Case study: a two-helix minibinder on a winged helix-turn-helix domain

The target is a winged helix-turn-helix domain-containing protein from Thiothrix, a member of a fold family best known for binding DNA. The binder is a minibinder of 71 residues. Every structure and every outcome below was computed by a structure prediction model; none has been tested at the bench.

Target sequence: MDEKKATPKAAHETQNHDSNSPTLLKPKSQREYRLLSALVKGEVMRYELDLIIGAQNSPEYVSRLRMAGWDIRTERIPMIDRDGHKVRVGRYKLSDEHRALAAKLLNNGG

Starting design: NDAGLSLAERRRRYERARALYIAANLRLWRYEEENGPEGADPARLRALKAEVRRRQDRFYDLMIRYPELFQ

Co-folded model of the target and the binder:
């Protein structure tokens, strides 16, 4: 792993980091499939996550995709909730590289 | 009246509503941070909160109205 210099987030490396070093596993469930598909289309807010997953433990599915190798970033957006409280709302986004890979994977059904 | 809107048009409407909601929140947040409770003008604060409410209502309305965006 050649990341002593700079933090090459774009997976820029020179070591034994071969071309399939990120093992990107296909979604294992419809919930994971829907989430990955949504991330290909754009950013996903925490609010949208519950609708996409259809379950109360929706952040678990972000974790499952991350464990499957998908580079999903979380940005916290400062907002005011309906009760007037300051909160930070998660916004999930695939890296540009993984967004392209996911789009190919989901379109290649065979 | 959104009868006949394509999926792409519905997605654009939703994404715009989402962006406007986020922007309104950031404006309110920044105003409060810059002015604090003693420096905030009540009329300005009220206007910023009303804008957040308006954008929130639209954002949630489109989220419910266009469930196909989340399939």
């Amino acid at each position: 792993m050649d990341e002593k210099k700079a933090t090459p987030k774009a997976a820029h490396e020179t070591q034994n980091h071969d071309s399939n070093s990120p093992t990107l596993l296909k979604p294992k469930s419809q919930r994971e499939y829907r989430l990955l598909s949504a991330l290909v289309k754009g950013e996903v807010m925490r609010y949208e996550l519950d609708l996409i997953i259809g379950a109360q433990n929706s952040p678990e599915y972000v974790s499952r995709l991350r464990m499957a190798g998908w580079d999903i970033r979380t940005e916290r957006i400062p907002m005011i909730d309906r009760d007037g409280h300051k909160v930070r709302v998660g916004r999930y986004k695939l890296s540009d590289e993984h967004r392209a890979l996911a789009a190919k994977l989901l379109n290649n059904g065979g | 009246n959104d009868a006949g809107l394509s999926l792409a048009e519905r997605r654009r409407r939703y994404e715009r509503a989402r962006a406007l909601y986020i922007a309104a929140n950031l404006r309110l947040w920044r105003y409060e941070e810059e002015n604090g409770p003693e420096g905030a003008d009540p009329a300005r604060l009220r206007a910023l909160k009303a804008e957040v409410r308006r954008r929130q209502d639209r954002f949630y309305d489109l989220m419910i109205r266009y469930p196909e965006l989340f399939q």

In the predicted complex, the starting design lay across a surface built from three parts of the target: a helical stretch with Y47, E48 and L51, a strand running from I77 to D81, and a neighbouring strand that includes K86 and R88. Helix 1 of the binder supplied most of the contacts. Near its beginning, R11 stood close to the target's K41, a like charge. Further along, Y14 packed on E48 and hydrogen-bonded to it, while R18 formed a salt bridge with E48 and a hydrogen bond to the backbone of E43. Then came Y21, I22 and N25 around M79, L26 on P78, L28 on I80, and W29 on P78 and K86. Helix 2 added F59, Y60 and M63 around Y47, and F70, in the loop at the end of the chain, packed on E48 and L51. The starting design was the first incumbent, the design against which the next was compared.

1. The first design carried R11T + Y21E + W29V, all on helix 1. It should bind the target less tightly than the incumbent, by a plain margin in the prediction. In the incumbent, R11 sat near the target's K41, Y21 packed on M79, and W29 covered P78 and K86. The model placed none of the three replacements with confidence, so only the old contacts can be read. A likely reason is the loss of two aromatic side chains from a largely nonpolar patch, although the three mutations cannot be separated. The starting design remained the incumbent.

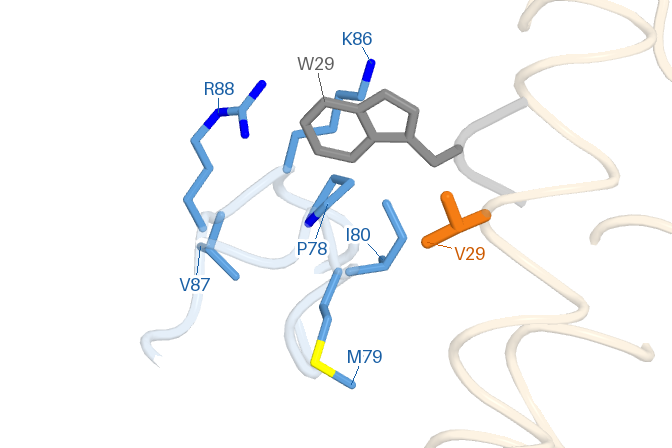
W29V, with the old side chain in gray, the new one in orange, and the target's P78, M79, I80, K86, V87 and R88 in blue. Throughout, dashed lines are the polar contacts of just the one model drawn; the description keeps to bonds found in a majority of the models.

2. The second design carried a single mutation, F59H, on helix 2. The variant was predicted to gain affinity for the target, and by a large margin. F59 had packed on the target's Y47. H59 kept that packing and added a hydrogen bond to the same tyrosine. Histidine is aromatic, like phenylalanine, but also polar, which probably let it satisfy both the ring and the hydroxyl group of Y47. F59H was carried forward as the new incumbent.

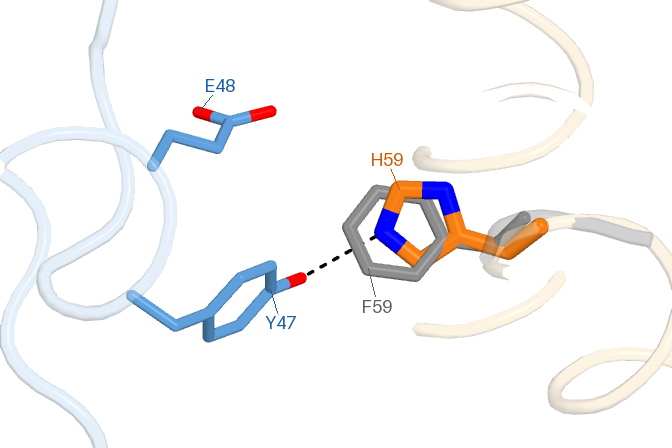
F59H beside the target's Y47 and E48.

3. The third design combined Y21L + I22H on helix 1 with F70I in the closing loop. With these mutations, the predicted hold of the binder on the target loosened greatly. In the incumbent, Y21 packed on M79, I22 on M45, and F70 on E48, L51 and I52. No replacement was positioned reliably by the model. Two aromatic side chains had gone and a polar one had entered a nonpolar contact, which may be why the design fared badly, but the share of each mutation is unknown. The incumbent stayed as it was.

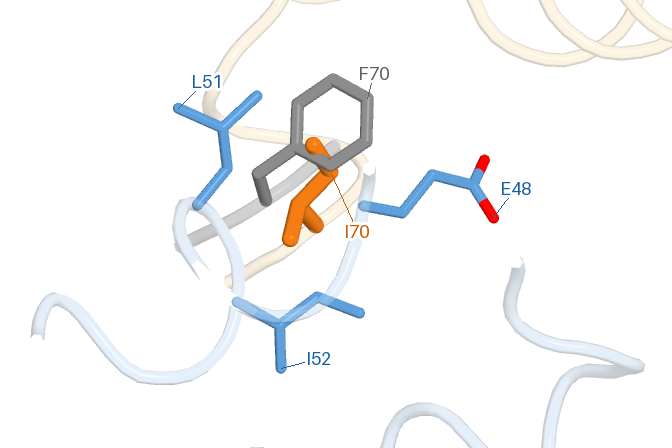
F70I beside the target's E48, L51 and I52.

4. The fourth design changed one residue near the start of helix 1, R11E. Set against the incumbent, the variant was a much weaker binder of the target in the prediction. R11 lay close to the target's K41, where two positive charges should repel, so a glutamate might have been expected to help. Instead, E11 made only a marginal contact with K41. The listed contacts do not explain so large a loss. The mutation was dropped.

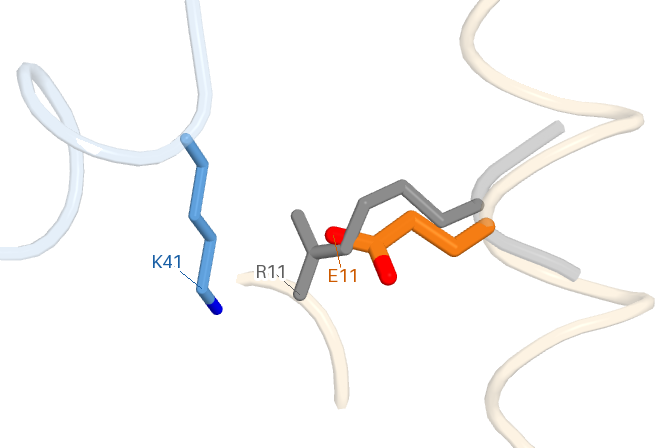
R11E beside the target's K41.

5. The fifth design carried E32Q, near the end of helix 1. Introducing it into the binder left its predicted affinity for the target about the same. E32 had formed a salt bridge with the target's K86. Q32, similar in size but uncharged, merely skimmed I80 and K86. The salt bridge therefore seems to have contributed little to the computed result. With no gain to keep, the incumbent was retained, with E32 in place.

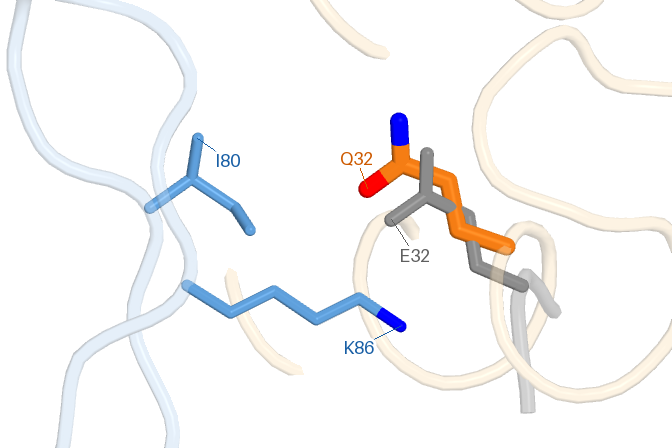
E32Q beside the target's I80 and K86.

6. The sixth design joined E15Q + I22K on helix 1 to Y60F on helix 2. It should bind the target less tightly than the incumbent, with a plain predicted loss. K22 kept the packing on the target's M45 and gained a salt bridge with E43. F60 packed on Y47, whereas Y60 had packed on R82. Q15 lost the slight contact that E15 had made with K41, and the unchanged L26 no longer packed on P78. The contacts show gains as well as losses and do not settle why the balance was unfavourable. The incumbent was kept.

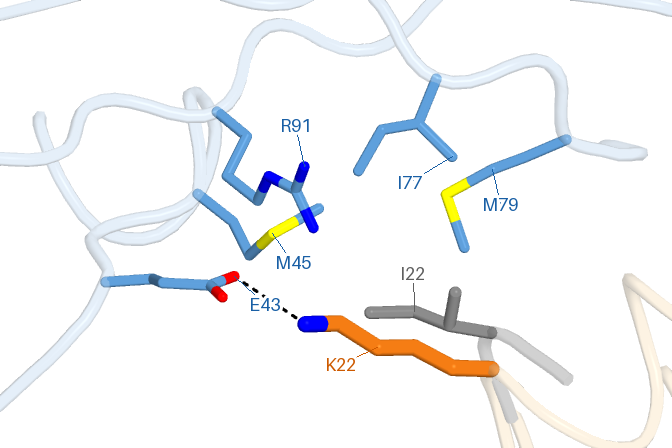
I22K beside the target's E43, M45, I77, M79 and R91.

7. The seventh design combined Y14K + N25Y on helix 1 with H59W on helix 2. The variant was predicted to lose much of its affinity for the target. In the incumbent, Y14 packed on E48 and hydrogen-bonded to it, N25 packed on M79 and hydrogen-bonded to the backbone of I80, and H59 both packed on and hydrogen-bonded to Y47. The new side chains had no trustworthy placement. Two of them are much bulkier than those they replaced, and crowding is a possible cause, but this design cannot say which mutation did the harm. None was carried forward.

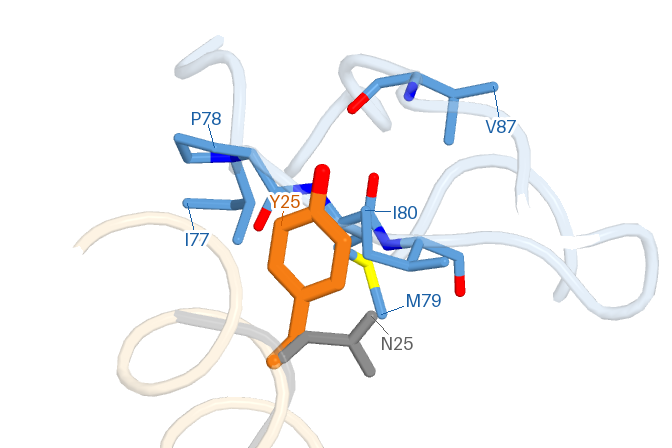
N25Y, with the variant laid onto the earlier design's pose, beside the target's I77, P78, M79, I80 and V87.

8. The eighth design carried L26V on helix 1 and F70Y + Q71H at the end of the chain. With these mutations, the binder's predicted hold on the target loosened greatly. L26 had packed on the target's P78, F70 on E48, L51 and I52, and Q71 had only grazed R34. The model was unsure where all three new side chains belonged. F70Y adds a polar hydroxyl group to a ring that touched two nonpolar residues, which may have been unfavourable, but its effect was not isolated. The incumbent stood.

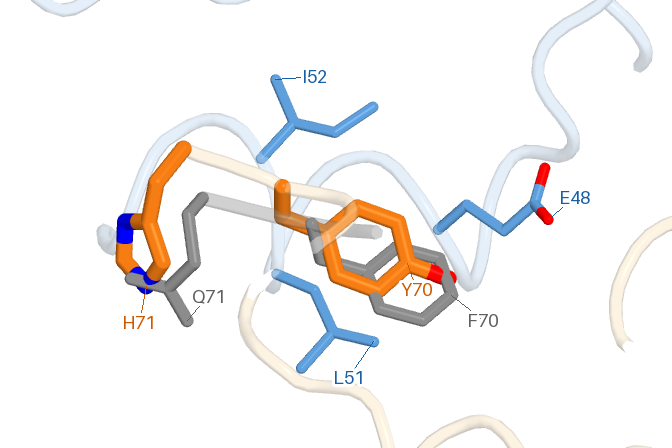
F70Y and Q71H beside the target's E48, L51 and I52.

9. The ninth design tested position 26 alone, with L26I. Set against the incumbent, the variant was an equivalent binder of the target, as far as the prediction can tell. L26 packed on the target's P78, while I26 made only a slight contact there. Leucine and isoleucine are equally nonpolar and equal in size, which probably explains why the exchange was tolerated. Leucine was kept, and the incumbent did not change.

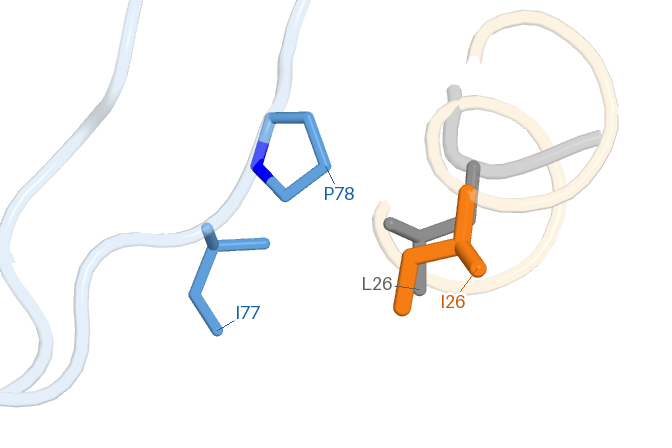
L26I beside the target's I77 and P78.

10. The tenth design carried R18Y, in the middle of helix 1. Introducing it into the binder sharply decreased its predicted affinity for the target. R18 had been doing several jobs at once: a salt bridge with the target's E48, packing on that same residue, and a hydrogen bond to the backbone of E43. Y18 was not confidently placed. Tyrosine has no positive charge to pair with E48, and that loss is the likeliest reason for the result. R18 stayed in the incumbent.

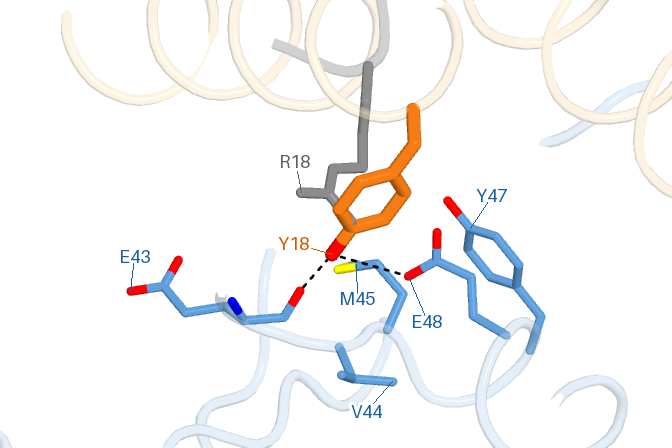
R18Y beside the target's E43, V44, M45, Y47 and E48.

11. The eleventh design made three changes on helix 2, V52I + M63Q + I64R. It should bind the target more tightly than the incumbent, with a plain predicted gain. V52 had barely reached the target's I80, and the larger I52 packed on it. Q63 kept the packing on L51 but gave up M63's contact with Y47, while Y60 took up packing on Y47. Residue 64 touched nothing on the target before or after, and W29 lost its packing on K86. The added nonpolar contact at I80 may have helped, though the gain belongs to the three mutations together. All three were carried forward in the new incumbent.

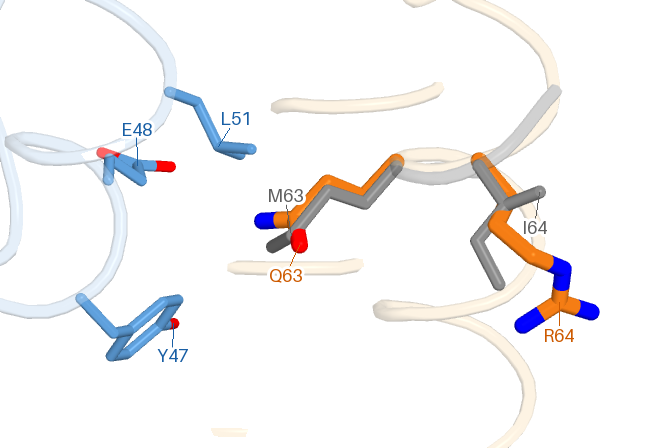
M63Q and I64R beside the target's Y47, E48 and L51.

12. The twelfth design returned to position 14 with Y14K alone. The variant was predicted to lose much of its affinity for the target. Y14 had packed on E48 and hydrogen-bonded to it. K14 formed a salt bridge with the same glutamate, yet the packing was gone. The inference is that the broad aromatic side chain was worth more here than a second positive charge near E48, which R18 already engaged. The incumbent kept its tyrosine.

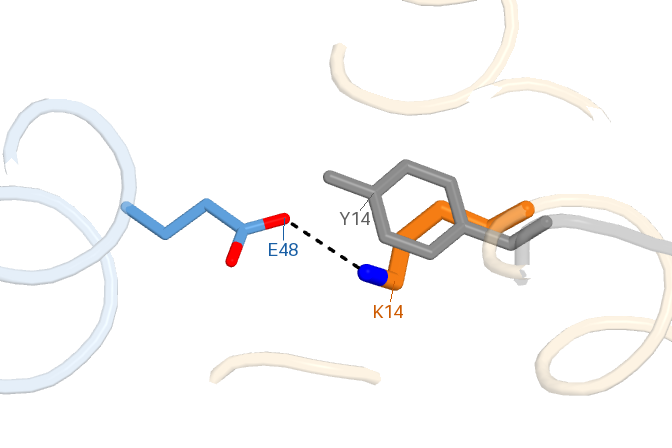
Y14K beside the target's E48.

13. The thirteenth design carried N25W alone, on helix 1. With this mutation, the predicted hold of the binder on the target loosened greatly. N25 packed on the target's M79 and hydrogen-bonded to the backbone of I80. The model offered no dependable position for W25. Tryptophan is far larger than asparagine, so the likely trouble is a lack of room between helix 1 and the strand. The incumbent was unchanged.

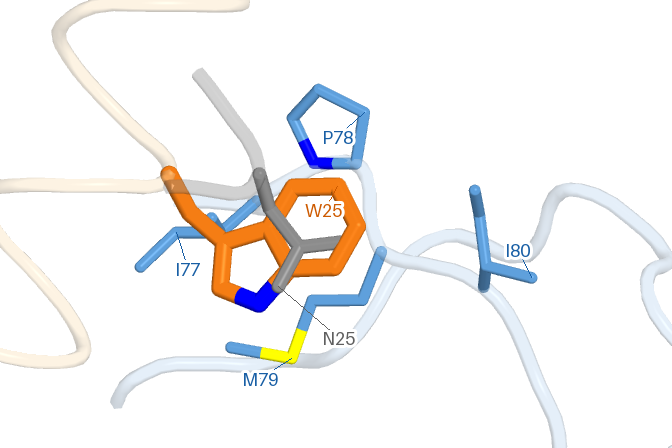
N25W beside the target's I77, P78, M79 and I80.

14. The fourteenth design combined I22Q + N25A on helix 1 with H59F on helix 2. Set against the incumbent, the variant was an equivalent binder of the target in the prediction. A25 lost the hydrogen bond to the backbone of I80 but packed on both M79 and I80. F59 kept the packing on Y47 without H59's hydrogen bond, and Q22 packed on I77 and M79 instead of M45 and I77. Meanwhile W29 gained a hydrogen bond to the backbone of M79 and packing on K86 and R88, while Y60 lost Y47. Gains and losses probably offset one another, but the mutations cannot be scored separately. The incumbent was retained.

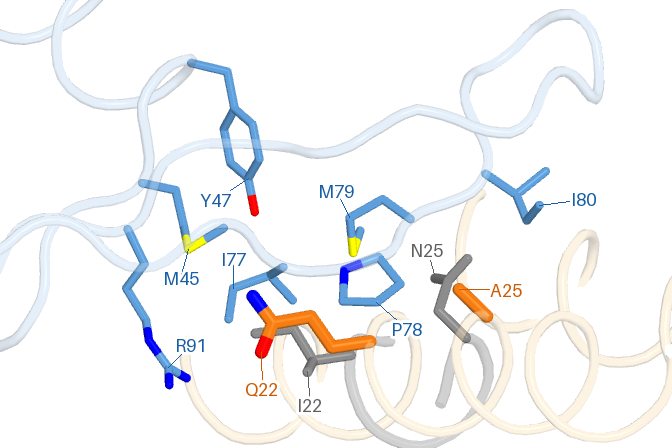
I22Q and N25A beside the target's M45, Y47, I77, P78, M79, I80 and R91.

15. The fifteenth design carried N25E on helix 1 and Y60R + Q63L on helix 2. Introducing these mutations into the binder greatly decreased its predicted affinity for the target. In the incumbent, N25 packed on M79 and hydrogen-bonded to the backbone of I80, Y60 packed on Y47, and Q63 packed on L51. None of the new side chains settled into a confident position. Putting charges where N25 and Y60 had met M79 and Y47 may have been costly, although the combination hides the separate effects. The incumbent remained in place.

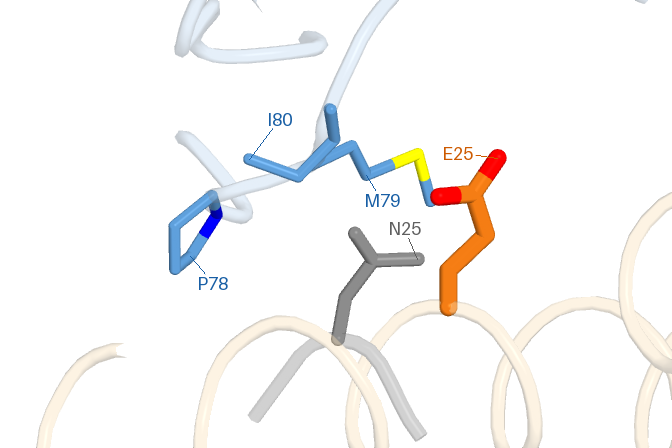
N25E beside the target's P78, M79 and I80.

16. The sixteenth design replaced three aromatic residues, with Y21R on helix 1, Y60E on helix 2 and F70I in the closing loop. It should bind the target far less tightly than the incumbent, according to the prediction. Y21 had packed on the target's M79, Y60 on Y47, and F70 on E48, L51 and I52. The replacements could not be located with any confidence. Losing three aromatic surfaces at once is a sufficient explanation in outline, but not one that ranks the three positions. No mutation was kept.

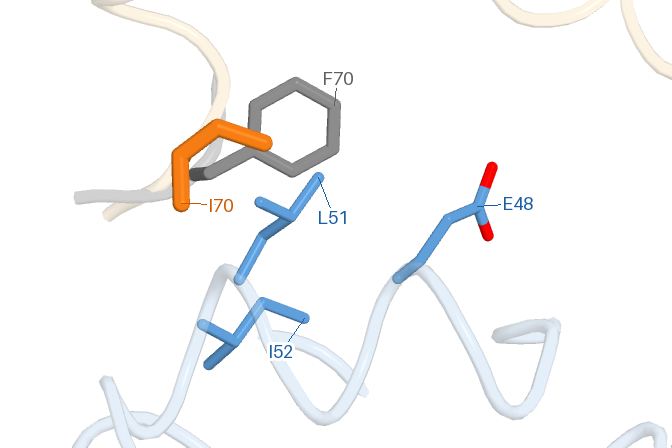
F70I beside the target's E48, L51 and I52.

17. The seventeenth design carried a single mutation on helix 1, N25S. The variant was predicted to gain affinity for the target, by a plain margin. S25 preserved the hydrogen bond to the backbone of I80 and packed on I80 as well as M79. Around it, I22 gained packing on M79, and W29 gained packing on I80 and a hydrogen bond to the backbone of M79. Serine is smaller than asparagine yet still polar, which probably allowed a closer fit without giving up the hydrogen bond. N25S was carried forward as the new incumbent.

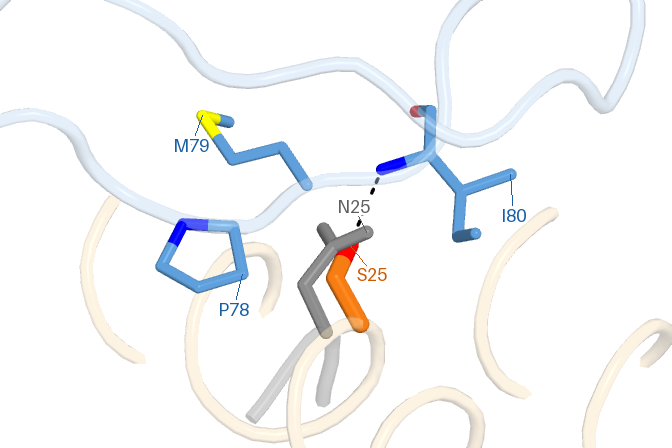
N25S beside the target's P78, M79 and I80.

18. The eighteenth design combined R18M + Y21F on helix 1 with Y60W on helix 2. With these mutations, the predicted hold of the binder on the target loosened, by a plain margin. M18 packed on M45, Y47 and E48 but lost R18's salt bridge with E48 and its hydrogen bond to the backbone of E43. F21 still packed on M79, without Y21's hydrogen bond to the backbone of I80. W60 packed on Y47 and R82, just as Y60 had. The lost polar contacts are the likeliest cause, though no single mutation can be blamed. The incumbent was left as it stood.

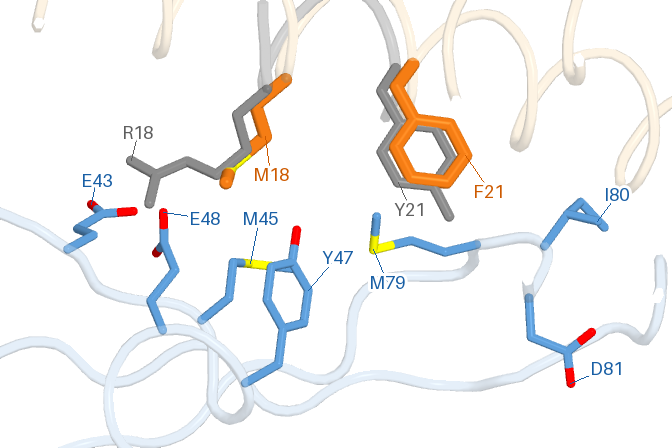
R18M and Y21F beside the target's E43, M45, Y47, E48, M79, I80 and D81.

The best design overall was therefore the one reached with N25S. It differs from the starting design by N25S, V52I, F59H, M63Q and I64R, and it was predicted to bind far better than that start.

Final design: NDAGLSLAERRRRYERARALYIAASLRLWRYEEENGPEGADPARLRALKAEIRRRQDRHYDLQRRYPELFQ

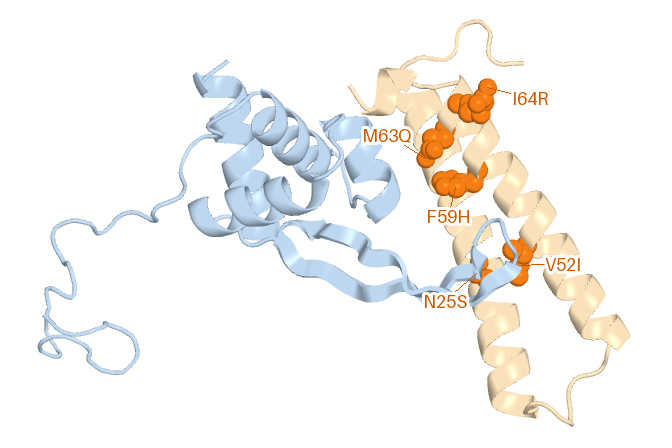
The whole final complex, with the target in pale blue, the binder in pale orange, and the side chains that differ from the starting design as orange spheres.

What this target wants from a binder, as far as the predictions go, is a helix that meets E48 with both an aromatic residue and a positive charge. Position 14 favors tyrosine, since lysine alone was much worse despite its salt bridge. Position 18 favors arginine: tyrosine alone was much worse, and methionine was worse in company. Arginine is also favored at position 11, where glutamate alone did great harm, for reasons the contacts leave open.

Against the target's strand, position 25 needs a small side chain. Serine was best, alanine was tolerated in a combination, and tryptophan alone was much worse. Tyrosine and glutamate appeared only in combinations that did badly. Positions 21 and 29 seem to want their aromatic residues, tyrosine and tryptophan, but each was changed only alongside others. Position 26 accepts leucine or isoleucine, and the charge at position 32 looks dispensable.

Around Y47, position 59 favors an aromatic residue that can also hydrogen-bond. Histidine was a large improvement over phenylalanine when tested alone, although phenylalanine returned without net loss in one combination. Tyrosine at position 60 and phenylalanine at position 70 were never improved upon, again only in mixed designs. Isoleucine at 52 and glutamine at 63 came with a gain shared among three mutations.

The predictions thus favor keeping the aromatic contacts and the arginine at E48, and filling the space near M79 and I80 with something small. They advise against bulk at position 25, and against trading a well-packed aromatic residue for a lone salt bridge.